Reading a nanobody interface on a cytochrome c5 family protein

The target is a cytochrome c5 family protein from Spongiibacter, possibly a single domain of it. Its binding site consists mostly of loops, and the binder is a 115-residue nanobody. Every structure here is a computer model, and every binding outcome is a prediction drawn from those models rather than a measurement.

Target sequence: MKIWPIPVGVMLLWCAPFVGAETGKSGEEVYQAICQACHASGVGNAPVMGDPVAWSSRAEAGMEALYDHAINGLSDKGVMPPMGMCMQCSEEEVKAAVDYILEQSR

Starting nanobody: QVQLQESGGGLVQAGGSLRLSCAVSGIIFSLAFLYWYRQAPGKQRELVAIIGPGGPTNYADSAKGRFTISRDNTKNTVYLQMDNLKPEDTAVYYCNALAPGGSYWGQGTQVTVSS

Predicted starting complex, target first:
């Protein structure tokens, strides 16, 4: 009884992508798609990503306040549009973008 | 006082074009985010397009490729160029500005697209 050798190419079937619960965009993807238009250079007096003074002072109000301002907008003295102008983002995707900006602004 | 005054609405045949204008006073226009919304009879008001300070834009899926939002900071005016109009674009179109101090609305302008 001769056993046929399994060709090495059959092992490549194990490179199936993870079917994870990752159905949304990452914070970096959301930032790159829309948030950077204001937060990369400070257009409209936006706090610039990478400026630790600007972001540490805003984070003192707490993460829930930052998330609320990003989701619902802020128009007191400065202007942050609801959802950061992202018409196709979930609230969780916007929160992930806030986390990304803060991580990059330490 | 803050005023938003829309113009440019009207009756147009399907496939045609209209340009809406919204003249804004009483805010710092260069810092404002400008919006176009629309509301068809019996429907909820829906966001159509946004333009921010410095010119970044976003559009509803129903508007992409047909509608163009723009702004002229020297005239304190935001525009909506609407091309290849369809009967389902029939609605009252509203200008909205988000600026330091709050959110402000125009009175609306009727757009009617006949088949």
């Amino acid at each position: 009884m001769k056993i046929w050798p399994i060709p090495v190419g059959v092992m490549l079937l194990w490179c199936a992508p993870f079917v994870g619960a990752e159905t949304g965009k990452s914070g970096e993807e959301v930032y790159q798609a829309i948030c950077q238009a204001c937060h990369a250079s400070g257009v409209g007096n936006a706090p610039v990503m990478g400026d630790p003074v600007a972001w540490s002072s805003r984070a003192e109000a707490g993460m829930e306040a930052l998330y609320d301002h990003a989701i619902n907008g802020l128009s007191d003295k400065g202007v942050m549009p609801p959802m950061g102008m992202c018409m196709q983002c979930s609230e969780e995707e916007v929160k992930a973008a806030v986390d990304y900006i803060l991580e990059q602004s330490r | 006082q803050v005023q938003l005054q829309e113009s440019g609405g009207g009756l147009v045949q399907a496939g045609g074009s209209l340009r809406l204008s919204c003249a804004v006073s009483g805010i710092i226009f260069s810092l404002a985010f400008l919006y176009w919304y629309r509301q068809a009879p019996g429907k909820q008001r829906e966001l159509v397009a946004i333009i921010g300070p410095g010119g970044p834009t976003n559009y509803a899926d129903s508007a992409k490729g047909r509608f163009t939002i723009s702004r002229d900071n020297t005239k304190n005016t935001v525009y909506l160029q609407m091309d290849n109009l369809k009967p389902e674009d029939t609605a009252v179109y509203y200008c909205n500005a988000l600026a330091p101090g709050g959110s402000y609305w125009g009175q609306g302008t009727q757009v009617t697209v006949s088949s």

Numbering runs sequentially along each chain, not by an antibody scheme. At the start, the binder's CDR3 loop lies against target Ser75, Asp76, Val79 and Pro81. CDR1 and CDR2 together reach Ala37, Gly44, Val79, Pro81, Met85, Met87 and Gln88, and framework Leu47 also rests on Met87.

Each round alters the parent, the best design so far, which changes only where stated. Replaced residues always belong to the binder, and the residues they contact belong to the target.

Round 1 changes Leu98 to Trp in CDR3, where leucine packs against Ser75, Val79 and Pro81. What happens to predicted affinity?

Result: It holds steady. Tryptophan keeps those contacts, adds Gly73, Leu74 and Pro82, and hydrogen-bonds to the Met80 backbone. The larger footprint brings no clear gain, and the contacts do not show why.

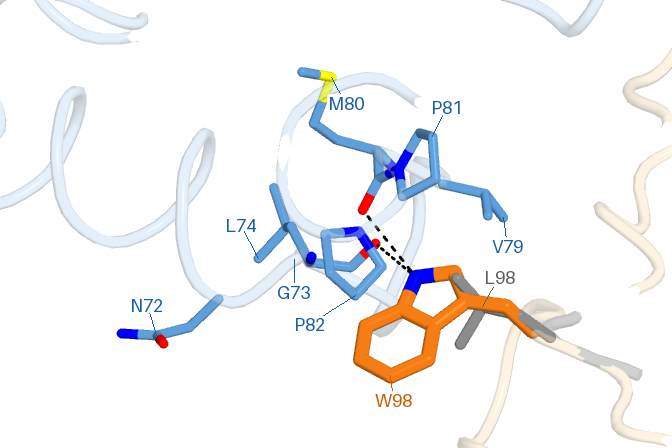
Leu98 to Trp near Gly73, Leu74 and Val79 through Pro82, with the old side chain gray, the new one orange and target residues blue. Each close-up shows one of several predicted models, with close polar atoms joined by dashes; the text goes by what most predictions agree on, which may be fewer bonds.

Round 2 changes Tyr59 to Lys in CDR2, where the tyrosine's backbone hydrogen-bonds to Gln88. Is binding predicted to be tighter or looser?

Result: Neither, really. Lysine only grazes Met87 and Gln88, so that hydrogen bond seems dispensable.

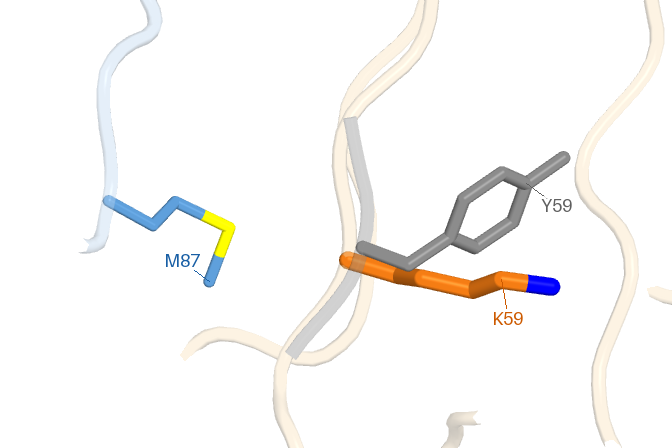
Tyr59 to Lys beside target Met87.

Round 3 changes Ser103 to Arg, at a CDR3 position with no lasting target contact. Is this an upgrade?

Result: Yes, a predicted upgrade, and it becomes the parent. Arginine merely brushes Pro82, which explains little. Its positive charge may suit a target with more acidic than basic residues.

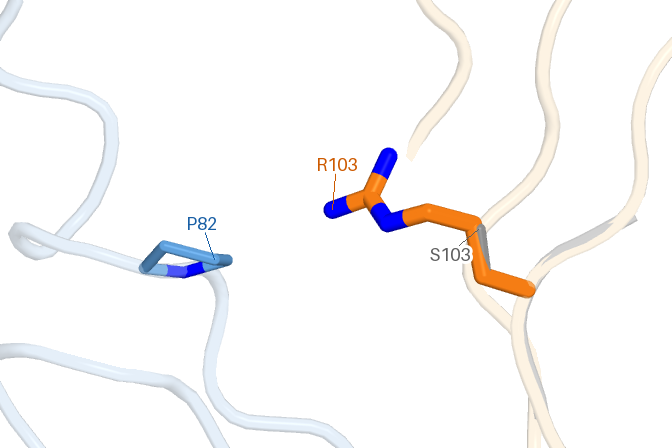
Ser103 to Arg beside target Pro82.

Round 4 combines Gly54 to Arg in CDR2 with Gly102 to Val in CDR3. The glycines lightly touch Val43 and Ser75, respectively. How does the pair look for binding?

Result: Very poor; predicted binding deteriorates sharply, and no reliable bound arrangement emerges. Glycine allows tight turns and close approaches, so either side chain might disturb its loop.

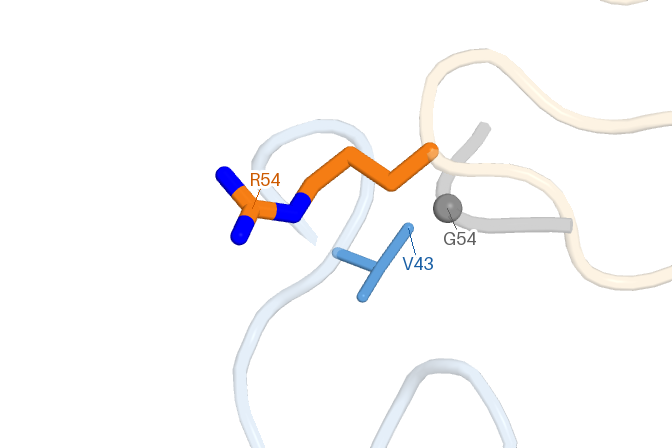
Gly54 to Arg beside target Val43.

Round 5 changes Gly101 to Asn in CDR3, where glycine makes a backbone-to-backbone hydrogen bond with Ser75. Would binding get stronger?

Result: No, it is predicted to weaken. The bond survives, but binder Leu31 and Pro53 lose target Gly44, and binder Leu98 loses Ser75. A side chain here may shift how the whole nanobody sits.

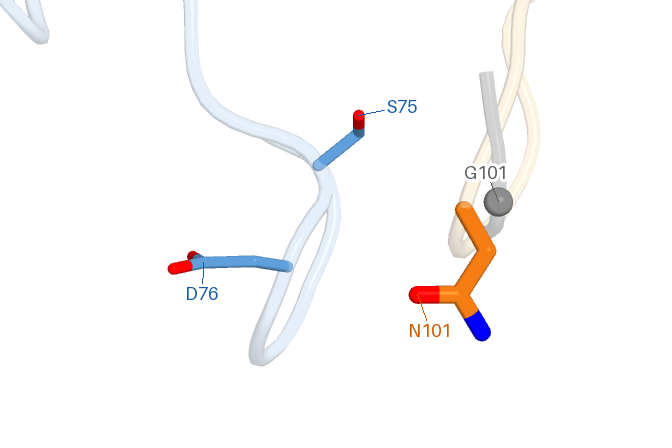
Gly101 to Asn near target Ser75 and Asp76.

Round 6 changes Pro100 to Arg in CDR3, where proline rests on Val79. How does predicted affinity respond?

Result: It rises, and this design becomes the parent. Arginine hydrogen-bonds to the Asp76 backbone and packs against Lys77, although binder Leu98 slips away from Ser75. A long polar side chain probably suits this polar stretch of loop.

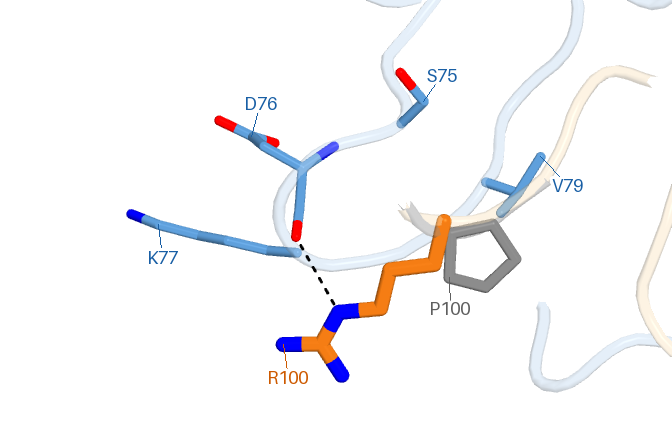
Pro100 to Arg near target Ser75, Asp76, Lys77 and Val79.

Round 7 changes Leu34 to Met, at a CDR1 position without stable target contact. Tighter or looser?

Result: Neither, by prediction. Methionine also stays clear of the target, and one hydrophobic residue apparently substitutes for the other.

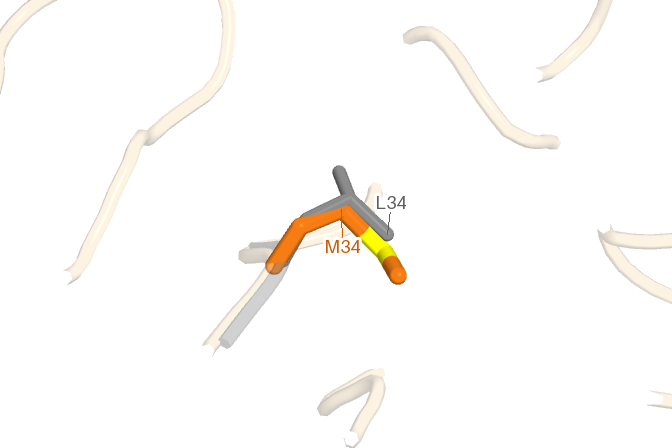
Leu34 to Met, with no target residue close enough to draw.

Round 8 pairs Tyr59 to Lys with Leu98 to Trp. In this parent, tyrosine just skims Met87 and Gln88, while leucine packs against Val79 and Pro81. Is the pair an upgrade?

Result: Yes, a predicted upgrade, and both replacements enter the parent. Lysine's contacts remain faint. Tryptophan covers Gly73, Leu74, Ser75, Pro81 and Pro82 and hydrogen-bonds to the Leu74 and Met80 backbones. A broad ring with a hydrogen-bond donor plausibly suits this mix of prolines and exposed backbone. Yet neither replacement helped the starting design alone, so the gain may depend on their pairing or on the arginines added since.

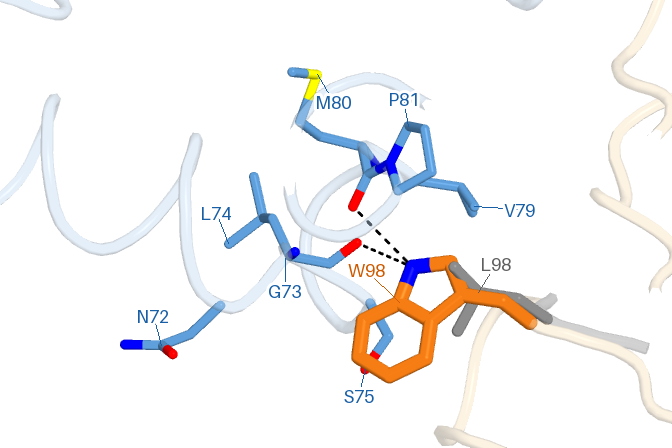
Leu98 to Trp near target Asn72 through Ser75 and Val79 through Pro81.

Round 9 combines Phe33 to Met in CDR1 with Pro53 to Leu in CDR2. Phenylalanine packs against Val79, Pro81 and Met85, and proline against Gly44. How does this look for binding?

Result: Very poor, with a large predicted loss. Methionine keeps Val79 and Pro81 but misses Met85, leucine only grazes Val43 and Gly44, and binder Leu31 loses Gly44. Poorer filling of the hydrophobic patch, a looser CDR2 turn, or both could be responsible.

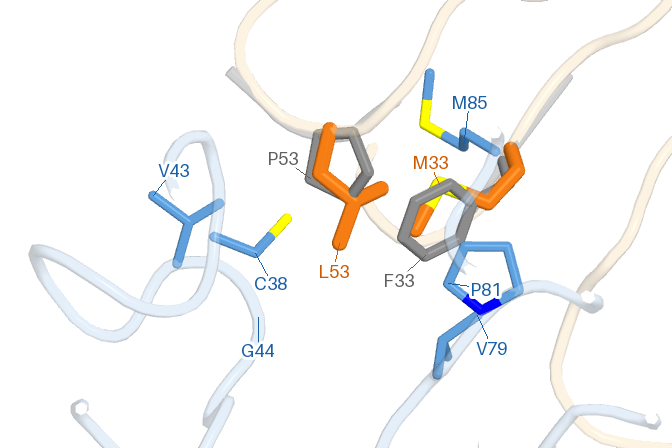
Phe33 to Met and Pro53 to Leu near target Val43, Gly44, Val79, Pro81 and Met85.

Round 10 tries Leu34 to Met on the present parent, where leucine still has no lasting target contact. Would binding get stronger?

Result: No, it is expected to stay about the same. Methionine again makes no stable contact.

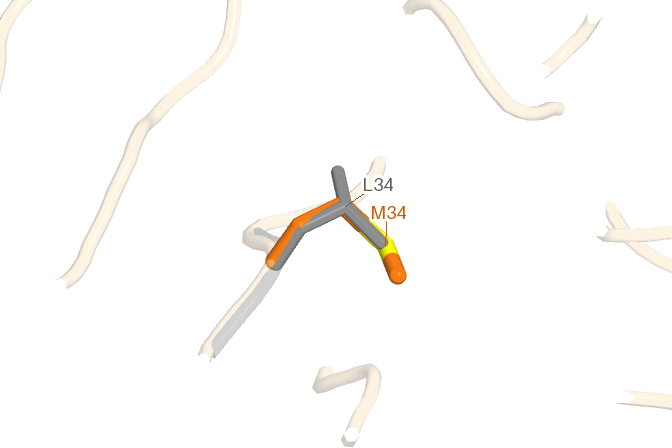
Leu34 to Met, with no target residue within drawing range.

Round 11 changes Arg103 to Asp in CDR3, where arginine brushes Pro82. What happens to predicted affinity?

Result: It falls. Aspartate has no persistent contact, and a new one between binder Phe33 and target Cys38 does not compensate. Arginine outperforms both serine and aspartate here, consistent with a benefit from positive charge or longer reach.

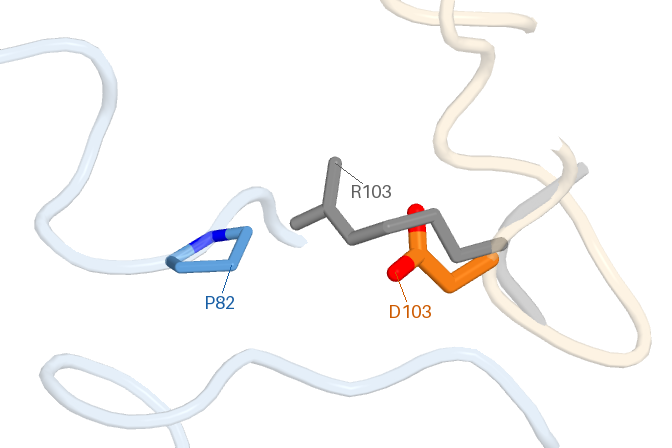
Arg103 to Asp beside target Pro82.

Round 12 changes Gly101 to Pro, at the CDR3 position bonded backbone to backbone with Ser75. Tighter or looser?

Result: Looser, in the prediction. Proline's backbone still hydrogen-bonds to Ser75, and binder Arg100 gains packing against Asp76, so the contacts do not explain the loss. Since asparagine also does worse, the loop may need glycine's small size or flexibility.

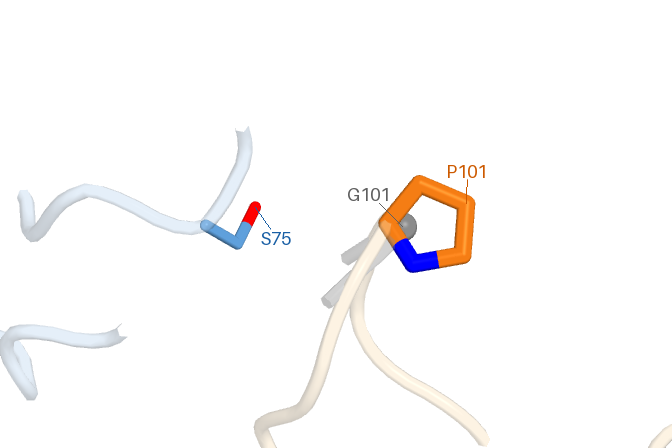
Gly101 to Pro beside target Ser75.

Round 13 changes Gly55 to Asp, at a CDR2 position without lasting target contact. Is this an upgrade?

Result: No, more of a predicted sidegrade. Aspartate stays off the target, while binder Pro56 gains contact with Met85. There seems to be room for a side chain here.

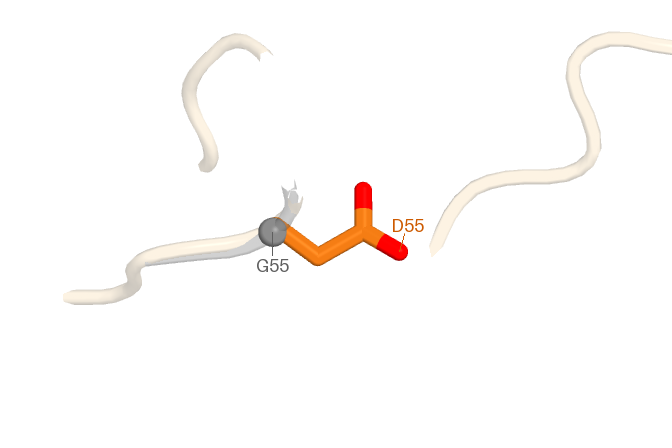
Gly55 to Asp, with no target residue near enough to show.

Round 14 combines Phe33 to Leu in CDR1 with Gly52 to Thr in CDR2. Phenylalanine sits against Val79, Pro81 and Met85, and glycine lightly touches Met85. How does the pair look for binding?

Result: Very poor; predicted binding drops steeply, and the model finds no trustworthy placement. Leucine may underfill the patch, or threonine may crowd Met85, but the effects cannot be separated.

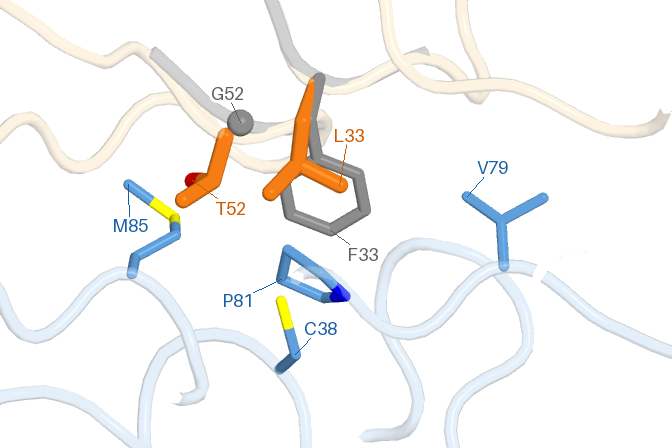
Phe33 to Leu and Gly52 to Thr, laid onto the parent's pose, near target Cys38, Val79, Pro81 and Met85.

Round 15 combines Pro53 to Arg in CDR2 with Arg100 to Tyr in CDR3. Proline rests on Gly44, and Arg100 hydrogen-bonds to the Asp76 backbone. Would binding get stronger?

Result: No, it is predicted to weaken. Arg53 packs against Val43, Gly44 and Val79 and hydrogen-bonds to the backbones of the latter two. Tyr100 lies against Asp76, Gly78 and Val79 without the old hydrogen bond, and binder Leu31 loses Gly44. The new contacts apparently fail to repay the losses, though either replacement could be responsible.

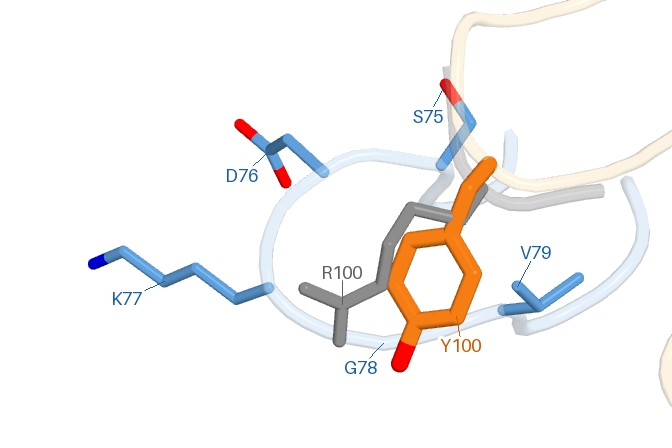
Arg100 to Tyr near target Ser75 through Val79.

Round 16 changes Ser30 to Asp, at a CDR1 position with no stable target contact. How does predicted affinity respond?

Result: It holds steady. Aspartate finds no lasting partner either. As at position 55, an added negative charge seems tolerated.

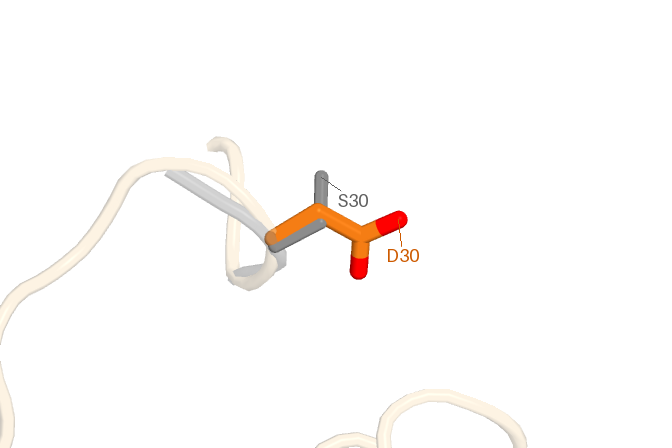
Ser30 to Asp, with no target residue close enough to appear.

Round 17 combines Tyr35 to Asp in CDR1 with Trp98 to Arg in CDR3. Tyrosine skims Pro81 and Pro82. Tryptophan covers both, along with Gly73 through Ser75, and bonds to the Leu74 and Met80 backbones. Tighter or looser?

Result: Much looser, by prediction, with no dependable model of the complex. Two aromatic rings give way to charges beside a nonpolar proline pair, a likely mismatch, though the share due to each is unknown.

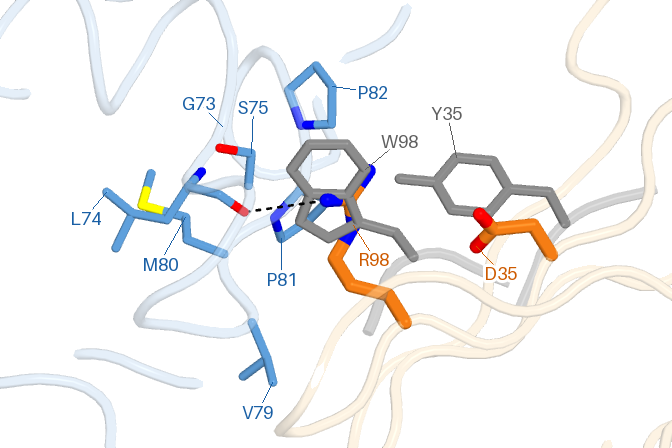
Trp98 to Arg and Tyr35 to Asp near target Gly73 through Ser75 and Val79 through Pro82.

Round 18 changes Gly54 to Lys in CDR2, where glycine grazes Val43. Is this an upgrade?

Result: No, a large predicted downgrade. Lysine packs against Val43, but binder Leu31 and Pro53 both lose Gly44. A long, positive side chain may distort the turn or push it away, which would also fit the arginine in round 4.

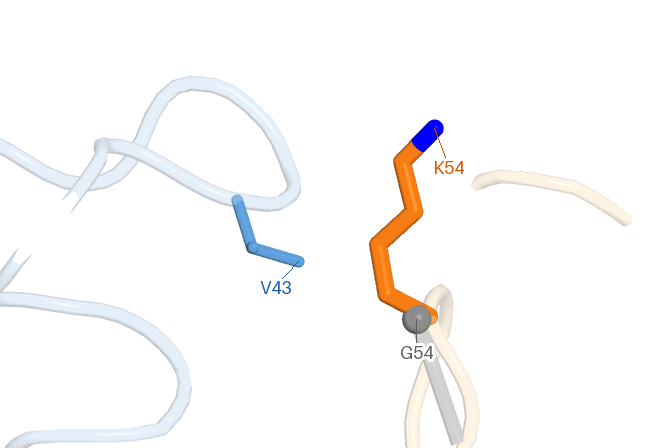
Gly54 to Lys beside target Val43.

Round 19 combines Gly52 to Ile in CDR2 with Gly102 to Ser in CDR3. The glycines lightly touch Met85 and Ser75, respectively. How does the pair look for binding?

Result: Very poor; predicted binding deteriorates greatly, and the binder's placement becomes uncertain. Crowding or backbone strain is plausible at either position, but neither is tested alone.

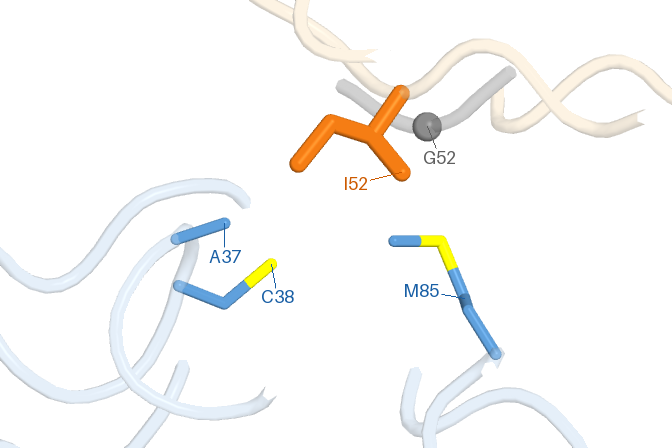
Gly52 to Ile near target Ala37, Cys38 and Met85.

The best design overall comes from round 8 and carries Tyr59 to Lys, Leu98 to Trp, Pro100 to Arg and Ser103 to Arg. It is predicted to bind far better than the starting nanobody, with a confidently modeled interface.

Final nanobody: QVQLQESGGGLVQAGGSLRLSCAVSGIIFSLAFLYWYRQAPGKQRELVAIIGPGGPTNKADSAKGRFTISRDNTKNTVYLQMDNLKPEDTAVYYCNAWARGGRYWGQGTQVTVSS

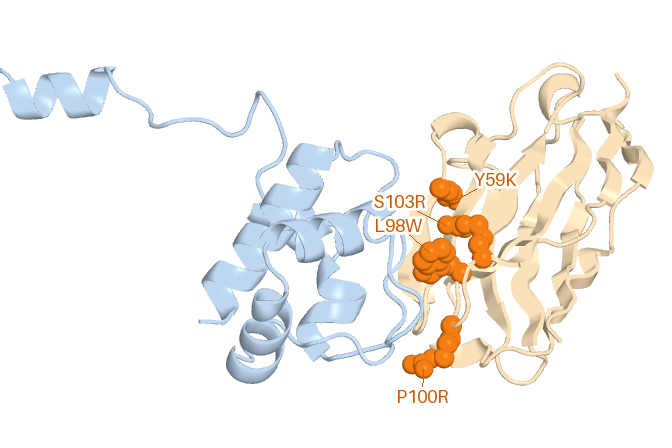
The whole final complex, with the target pale blue, the binder pale orange and the side chains that differ from the start as orange spheres.

What does this target want from a binder? The predictions favor hydrophobic cover for its Val79, Pro81, Pro82, Met85 and Met87, supplied by binder Phe33, Leu47, Ile50 and Trp98. They also favor hydrogen bonds to its exposed backbone: Trp98 to Leu74 and Met80, Gly101 to Ser75, Arg100 to Asp76, and Asn58 to Met85. Arginine is preferred at binder position 103, and the advantage of Trp98 appears only alongside Lys59 in the design with both new arginines.

At the other edge of the site, binder Pro56 rests on Ala37, and Leu31 and Pro53 rest on Gly44. Every variant modeled as losing the Leu31 contact has weaker predicted binding. Binder positions 30, 34 and 55 tolerate the replacements tried, without benefit.

The predictions favor keeping glycine at binder positions 54 and 101 and avoiding aspartate at 103. On less direct evidence from paired replacements, they also argue against adding side chains at 52 and 102, replacing Phe33 or Pro53, or putting charges in place of Tyr35 and Trp98.